The surface that the binder covered was a long helical face, lined with leucines and isoleucines and edged with polar side chains, together with a neighbouring helix and a loop near the N terminus. It belonged to restriction endonuclease subunit S from Bacteroidales.

The target sequence was: MANNSNKNKCNVPHLRFPEFCGEWETKSINDLADVIGGGTPDTTVKSYWDGEIQWFTPSEIGKNKFVDASLRTITEDGLNNSSAKLLPPNTILLSSRATIGECSLSLRECATNQGFQSLVSKKCNIDFLYYLIQTKKKDLIRKSCGSTFLEISANEVRKIQVSVPSDVEQQKIAELLSLIDKRIATQNKIIEDLKKLKSAIIEK

The starting design, a three-helix minibinder of 73 residues, was: MSRRERRYEDRIETNERLQRLFRLLRANLMGFGVGMSYEELFDELEEVLAESPDSTEEDRERFRRARRRLLRR

Backbone model:
Amino acid sequence: MANNSNKNKCNVPHLRFPEFCGEWETKSINDLADVIGGGTPDTTVKSYWDGEIQWFTPSEIGKNKFVDASLRTITEDGLNNSSAKLLPPNTILLSSRATIGECSLSLRECATNQGFQSLVSKKCNIDFLYYLIQTKKKDLIRKSCGSTFLEISANEVRKIQVSVPSDVEQQKIAELLSLIDKRIATQNKIIEDLKKLKSAIIEK
Amino acid sequence: MSRRERRYEDRIETNERLQRLFRLLRANLMGFGVGMSYEELFDELEEVLAESPDSTEEDRERFRRARRRLLRR
Repeated sequence: MANNSNKNKCNVPHLRFPEFCGEWETKSINDLADVIGGGTPDTTVKSYWDGEIQWFTPSEIGKNKFVDASLRTITEDGLNNSSAKLLPPNTILLSSRATIGECSLSLRECATNQGFQSLVSKKCNIDFLYYLIQTKKKDLIRKSCGSTFLEISANEVRKIQVSVPSDVEQQKIAELLSLIDKRIATQNKIIEDLKKLKSAIIEK
Repeated sequence: MSRRERRYEDRIETNERLQRLFRLLRANLMGFGVGMSYEELFDELEEVLAESPDSTEEDRERFRRARRRLLRR
């Protein structure tokens, strides 16, 4: 790196567990995950809805790290007769419209509407990737296009550049971030319960 | 300010401090800019947990273990 210009930033994070060294490796999202869009079954066909497959919309993700039950569900017929795709458990449901960059992890099999570019990990710790993609919110917004509403395509998501460490380091980073994230989730639950009590008292 | 209102505001403050610390930790573990030291981060985390009325001894022990692992500790 002796005579390189301003790109002499080493791919070494500022804060690091002491047993790790060396640079993180530059990868694209496409190297780490499959990027899968969603779809909406024809809403006028009742047999496509109220089945056993969870089906998320962007309003249902981003607040909590994990999502499980969706507001609406679809049937296998709905899935098979639409652009919706069945996603495995532990998929990052990443909003591609309106709230670009908001995301949650699915707890079970699910599908989404077309407002997502979901990430199914192939060579990356999923919790690590969940936290990593959140650091790319500005890049996601910058690569979005549209005159009225910003939207990011699957191809643009695939091109996002990231840096990743070894699998062992990924796991340790994710464990630490998850620890704090869980404590925040507990605190949010307490706050919401107290808010409900306050509202109930005021209405009387 | 009532006792209930003060308890509610304490929880909001705890949440804001934890979210700020989370963002700092994520930025420093996954970014390449200047940030807090491990010691500064965990000192503040332990202070937040000590001051929060909702923290348990199990919470505090989990973070002490995480701190020991980071310091190799």

Nothing was tested at the bench, and all structures and effects on binding came from a model's predictions.

The first mutant, Tyr38Phe/Leu45Ile, left predicted binding essentially unchanged. Both edits lay in the binder's second helix. Without its hydroxyl, the ring at 38 still rested on target Leu15 and Arg16 and also reached Phe17, while isoleucine met target Ile180 as leucine had. These conservative swaps apparently preserved the hydrophobic packing, and the starting design remained the best design so far.

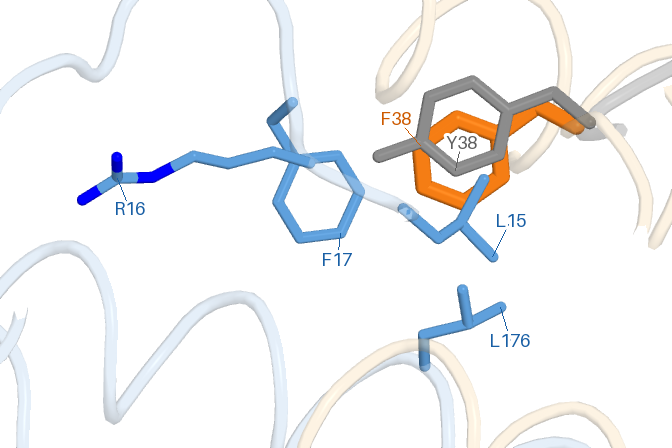
Tyr38Phe, with the old side chain in gray, the new one in orange, and target Leu15, Arg16, Phe17 and Leu176 in blue. Each close-up shows one of several predicted models, with close polar atoms joined by dashes; a bond that most other predictions lack is treated as absent in the text.

With Leu18Gly/Asp54Trp, the modelled interface deteriorated sharply. Leu18, in the binder's first helix, had lain against target Arg183 and Ile184, and glycine held neither. In the loop after the second helix, tryptophan kept the aspartate's contact with target Ile190 but lost its hydrogen bond to Gln187, and the binder shifted. Glycine may have both left a gap and loosened the helix, although the bulky indole could also have contributed.

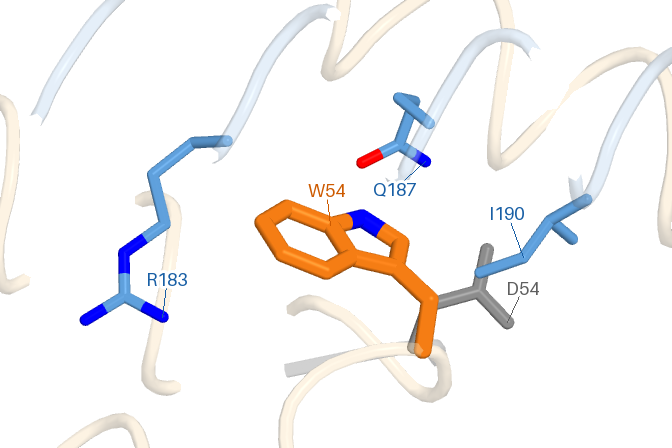
Asp54Trp beside target Arg183, Gln187 and Ile190.

Arg26Ala/Asp54Asn came out far behind in the prediction. Binder Arg26, late in the first helix, had hydrogen-bonded to target Gln134 and leaned on Thr135 and Leu177, a reach that alanine could hardly match. The mutant could not be placed reliably on the target, however, so there were no new contacts to explain the result.

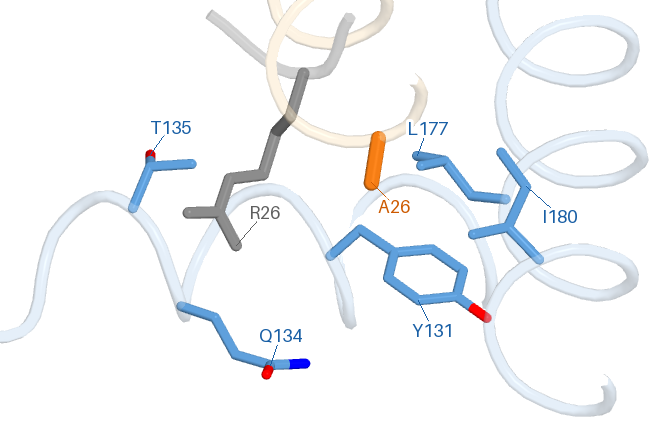
Arg26Ala with target Tyr131, Gln134, Thr135 and Leu177.

Predicted binding was improved by Thr14Ile/Asp54Leu, which became the best design so far. Binder Thr14 had rested on target Gln187, which the isoleucine only grazed. Leu54 gave up the aspartate's hydrogen bond, packed against target Gln187 and Ile190, and bonded to Arg183 through its backbone. Farther away, binder Asn28 now used its side chain to bond to the backbone of target His14 and Leu15. An aliphatic group plausibly suited the surface around target Ile190, but neither edit was tested alone.

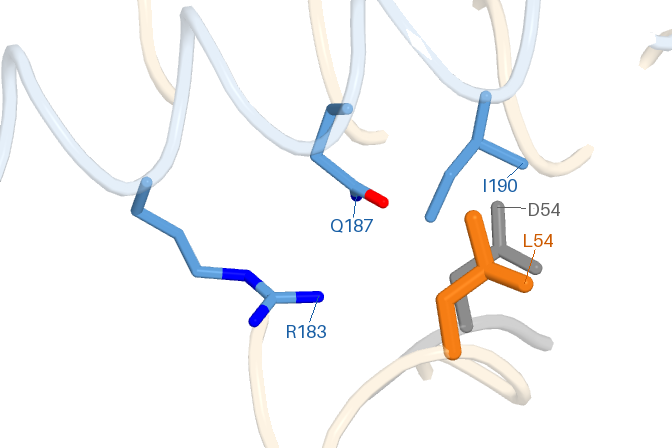
Asp54Leu shown with target Arg183, Gln187 and Ile190.

Arg26Gln/Ser37Thr was superior by the score and was carried forward too. Glutamine kept the arginine's hydrogen bond to target Gln134 and added one to the backbone of Tyr131. Threonine, in the loop before the binder's second helix, merely brushed target Leu15, as serine had. The contacts therefore suggested that a shorter, neutral amide at 26 fitted this polar edge better, though a contribution from threonine remained possible.

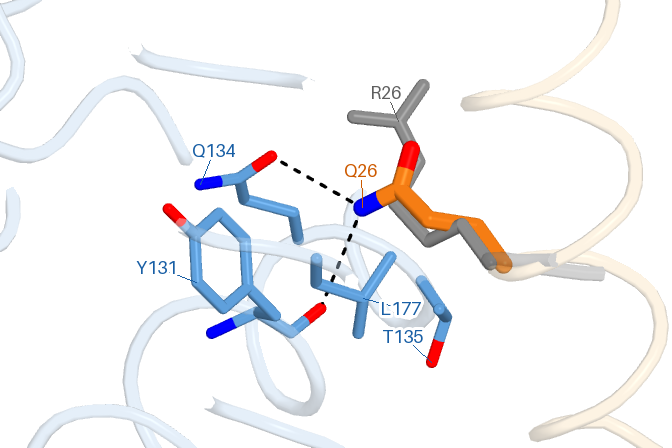
Arg26Gln among target Tyr131, Gln134, Thr135 and Leu177.

Thr37Trp/Phe63Glu greatly reduced predicted binding. The tryptophan found no lasting partner. Phe63, in the binder's third helix, had covered target Leu179 and Ile180; glutamate kept Leu179 and formed a salt bridge with Arg183, but let go of Ile180. The binder moved, and its Asn28 lost both side-chain bonds to the target loop. The new ion pair probably could not repay the cost of putting a charge on a hydrophobic patch.

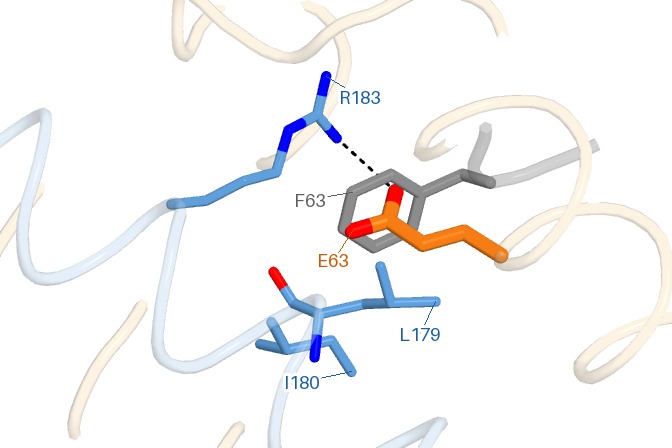
Phe63Glu next to target Leu179, Ile180 and Arg183.

The next mutant, Gln26Arg/Asp59Thr, was far inferior by the score. The restored arginine bonded to target Gln134 and lay along Tyr131, Thr135 and Leu177, but lacked the bond to the Tyr131 backbone. In the binder's third helix, Asp59 had formed a salt bridge with target Arg183, whereas threonine made no stable contact. Two specific polar interactions vanished together, and either loss may have mattered.

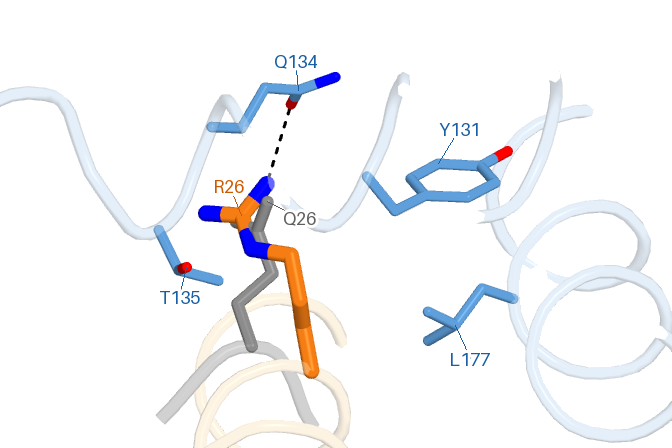
Gln26Arg with target Tyr131, Gln134, Thr135 and Leu177.

Phe22Gln/Leu25Phe made the modelled interface deteriorate severely. From the binder's first helix, Phe22 had spanned target Tyr131, Leu177, Ile180, Asp181 and Ile184. Glutamine made hydrogen bonds to target Asp181 and the Leu177 backbone but no longer reached Tyr131. The larger residue at 25 kept target Leu176 and traded Leu177 for Ile180. Hydrogen bonds seemed a poor substitute for an aromatic ring on this greasy centre, though crowding at 25 was another possible cause.

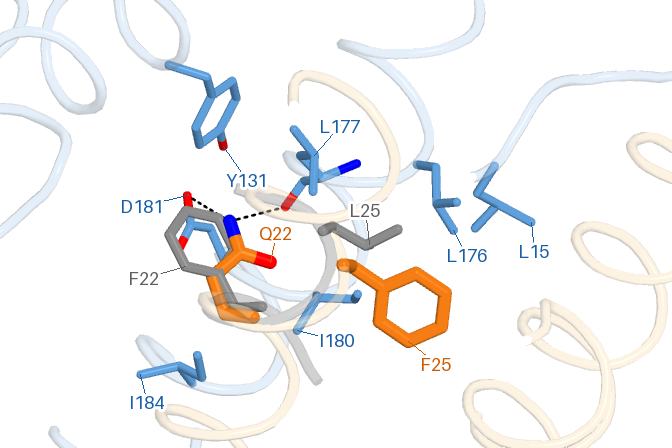
Phe22Gln/Leu25Phe amid target Tyr131, Leu176, Leu177, Ile180, Asp181 and Ile184.

Ala66His/Leu70Trp, both in the third helix, fell far behind in the prediction. Alanine had just skimmed target Glu175 and Leu179, and histidine engaged nothing consistently. Tryptophan retained the leucine's contacts with target Phe17 and Lys172 and added Leu176, yet binder Asn28 lost its side-chain bonds to the target loop. The extra bulk may have disturbed the fit nearby.

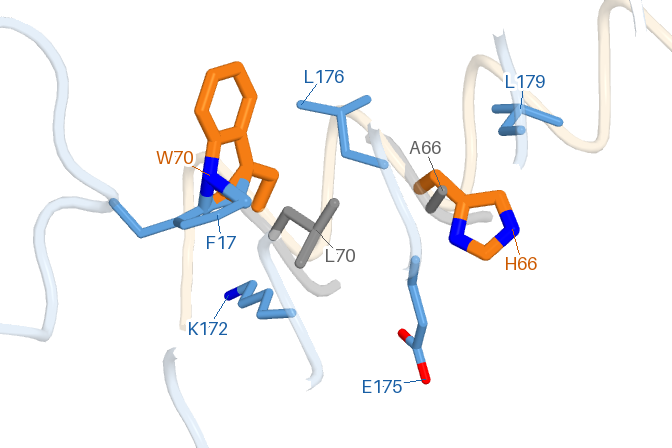
Ala66His/Leu70Trp with target Phe17, Lys172, Glu175, Leu176 and Leu179.

For Arg11Asn/Tyr38Phe, predicted binding was much reduced. Asn11, in the binder's first helix, kept the arginine's contact with target Leu194 and gained hydrogen bonds to Gln187. Phenylalanine touched target Leu15, Arg16, Phe17 and Leu176 just as tyrosine had. These local contacts did not explain the drop, although binder Asn28 again lost its side-chain bonds.

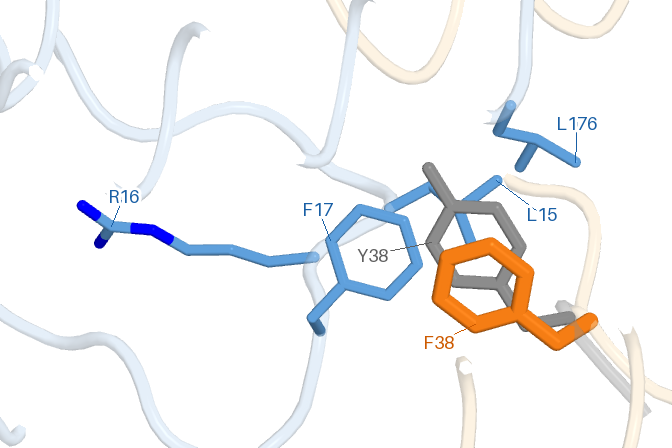
Tyr38Phe alongside target Leu15, Arg16, Phe17 and Leu176.

Glu5Ala/Leu18Phe came out about level in the prediction and was not kept. Near the binder's N terminus, Glu5 had scarcely reached target Lys198, so alanine had little to lose. Phenylalanine at 18 held target Arg183 and Ile184 and added Ile180, while binder Phe63 lost its own contact with Ile180. The larger ring appeared to redistribute the packing without a net gain.

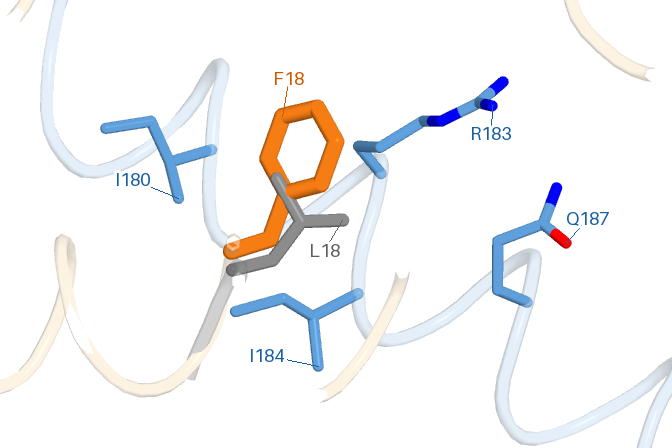
Leu18Phe among target Ile180, Arg183, Ile184 and Gln187.

With Asn15Ser/Leu49Asp, predicted binding was practically unchanged, and the best design so far stood. Serine preserved the asparagine's hydrogen bond to target Asn188 while giving up packing on Gln187 and Ile191. In the binder's second helix, aspartate replaced the leucine's packing against target Arg183 with a salt bridge. Both substitutions retained a partner, which may be why they were tolerated.

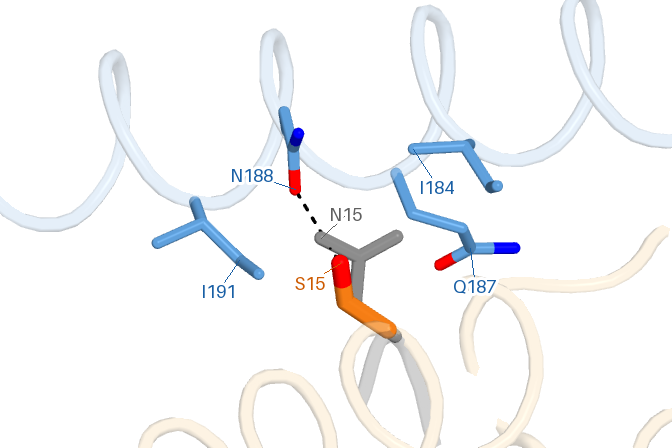
Asn15Ser near target Ile184, Gln187, Asn188 and Ile191.

The modelled interface improved with Arg11Ala/Ser52Gln, making it the best design so far. Alanine lost the arginine's contact with target Leu194, but its backbone bonded to Gln187. In the binder loop, Ser52 had hardly reached the target, whereas the longer glutamine hydrogen-bonded to Gln187 and lay against Ile190. Binder Arg4 also settled onto target Leu197 and Ile201. More reach at 52, less bulk at 11, or both could have helped.

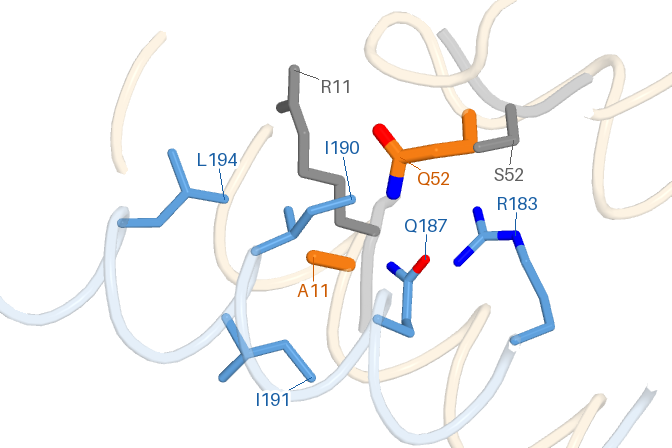
Arg11Ala/Ser52Gln with target Arg183, Gln187, Ile190, Ile191 and Leu194.

Asn15Leu/Leu25Ile proved greatly inferior by the score. Leucine at 15 packed against target Gln187, Asn188 and Ile191, but could not make the hydrogen bond to Asn188 that asparagine and serine had shared. Isoleucine at 25 left target Leu176 and Leu177 for Ile180, and the binder changed position. Either the missing polar group or the branching close to the backbone at 25 might have upset the first helix's alignment.

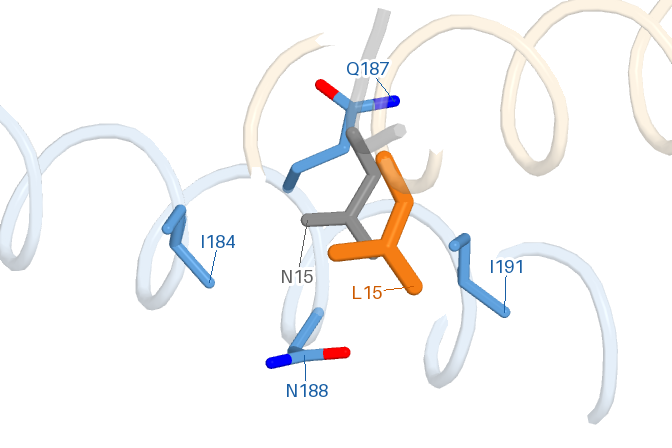
Asn15Leu beside target Ile184, Gln187, Asn188 and Ile191.

Arg4Leu/Gly33Asp was roughly equal by the score and was set aside. At the start of the first helix, leucine kept target Leu197 and exchanged Ile201 for Lys198. In the loop after that helix, aspartate touched and hydrogen-bonded to target His14, which glycine had only grazed. Both sites lay on the rim of the interface, where exposure to water may have made such changes count for little.

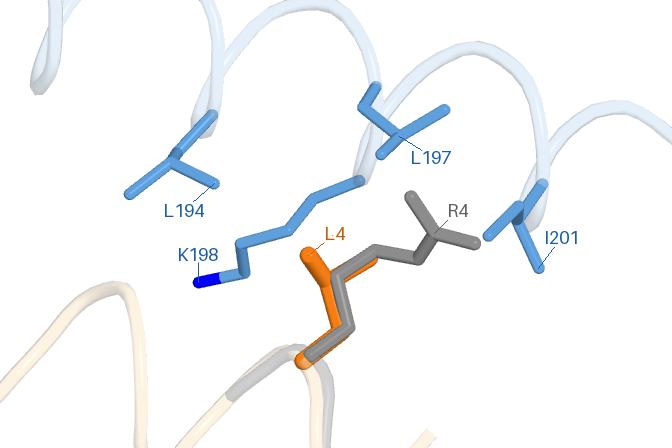
Arg4Leu with target Leu194, Leu197, Lys198 and Ile201.

Predicted binding was steeply reduced by Leu45Lys/Leu54Phe. Binder Leu45 had rested on target Ile180, and lysine found no steady partner. The binder was displaced, with Phe54 against target Leu179 where Leu54 had met Ile190. A charge at 45 probably suited the hydrophobic centre poorly, though the larger ring at 54 may also have driven the movement.

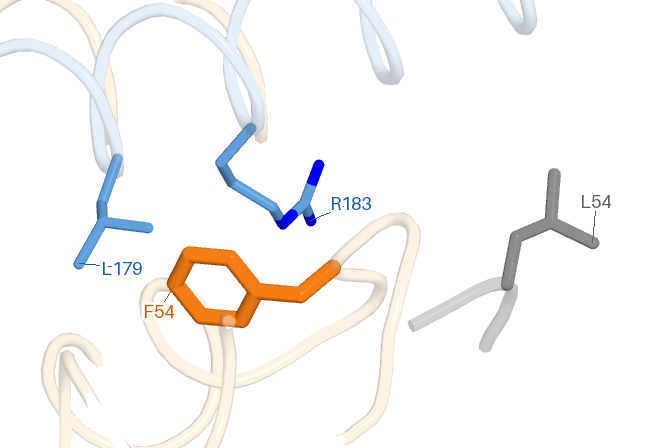
Leu54Phe with target Leu179 and Arg183, the old binder laid onto the new pose.

Asn28Thr/Val34Glu came out a long way behind in the prediction. Near the end of the first helix, threonine still touched target Leu15 but made neither of the asparagine's hydrogen bonds to the His14 and Leu15 backbone. In the following binder loop, glutamate lost the valine's packing on target Leu15. Together the edits seemed to loosen both the polar and the hydrophobic hold on the target loop.

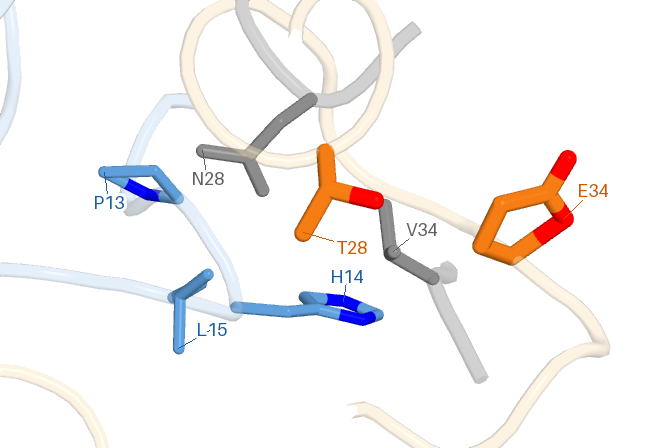
Asn28Thr/Val34Glu next to target Pro13, His14 and Leu15.

The overall best design thus carried Arg11Ala/Thr14Ile/Arg26Gln/Ser37Thr/Ser52Gln/Asp54Leu. It came out far ahead of the start in the prediction, with a confidently modelled interface.

Its sequence was: MSRRERRYEDAIEINERLQRLFRLLQANLMGFGVGMTYEELFDELEEVLAEQPLSTEEDRERFRRARRRLLRR

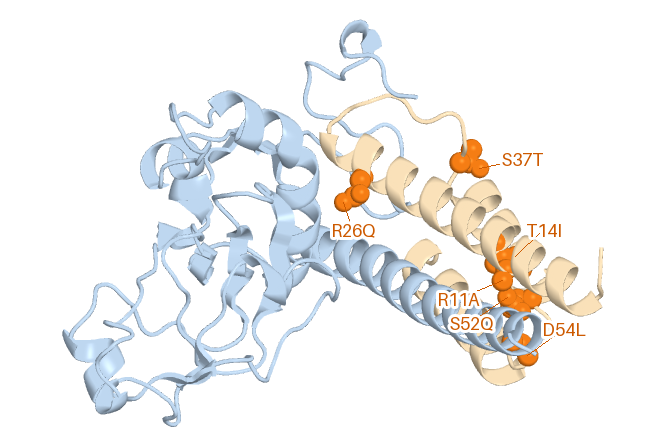
The whole final complex, with the target in pale blue, the binder in pale orange, and side chains that differ from the start as orange spheres.

Since the edits always came in pairs, the preferences at single positions remained inferences. The predictions favored a hydrophobic centre, with binder Phe22, Leu25, Leu45 and Phe63 covering target Leu176, Leu177, Leu179, Ile180 and Ile184. They accepted leucine or phenylalanine at binder position 18, and an aromatic ring at 38 lay against the target loop.

Around that centre, they favored well-placed polar groups on the binder: asparagine or serine at 15 for target Asn188, glutamine at 26 for Gln134 and the Tyr131 backbone, glutamine at 52 for Gln187, and aspartate at 59 for Arg183. Binder Asn28 stood out, because once its side chain had bonded to the target loop's backbone, every mutant that lost those bonds fell far behind. Leucine at binder position 54, beside target Ile190, and alanine at 11 also belonged to the favored combination.

The predictions disfavored mutants with glycine at binder position 18, a polar residue at 22, a charge at 34, 45 or 63, leucine at 15, or bulky rings at 54, 66 and 70. Extra hydrogen bonds and salt bridges did not rescue predicted binding when they came at the expense of the hydrophobic centre.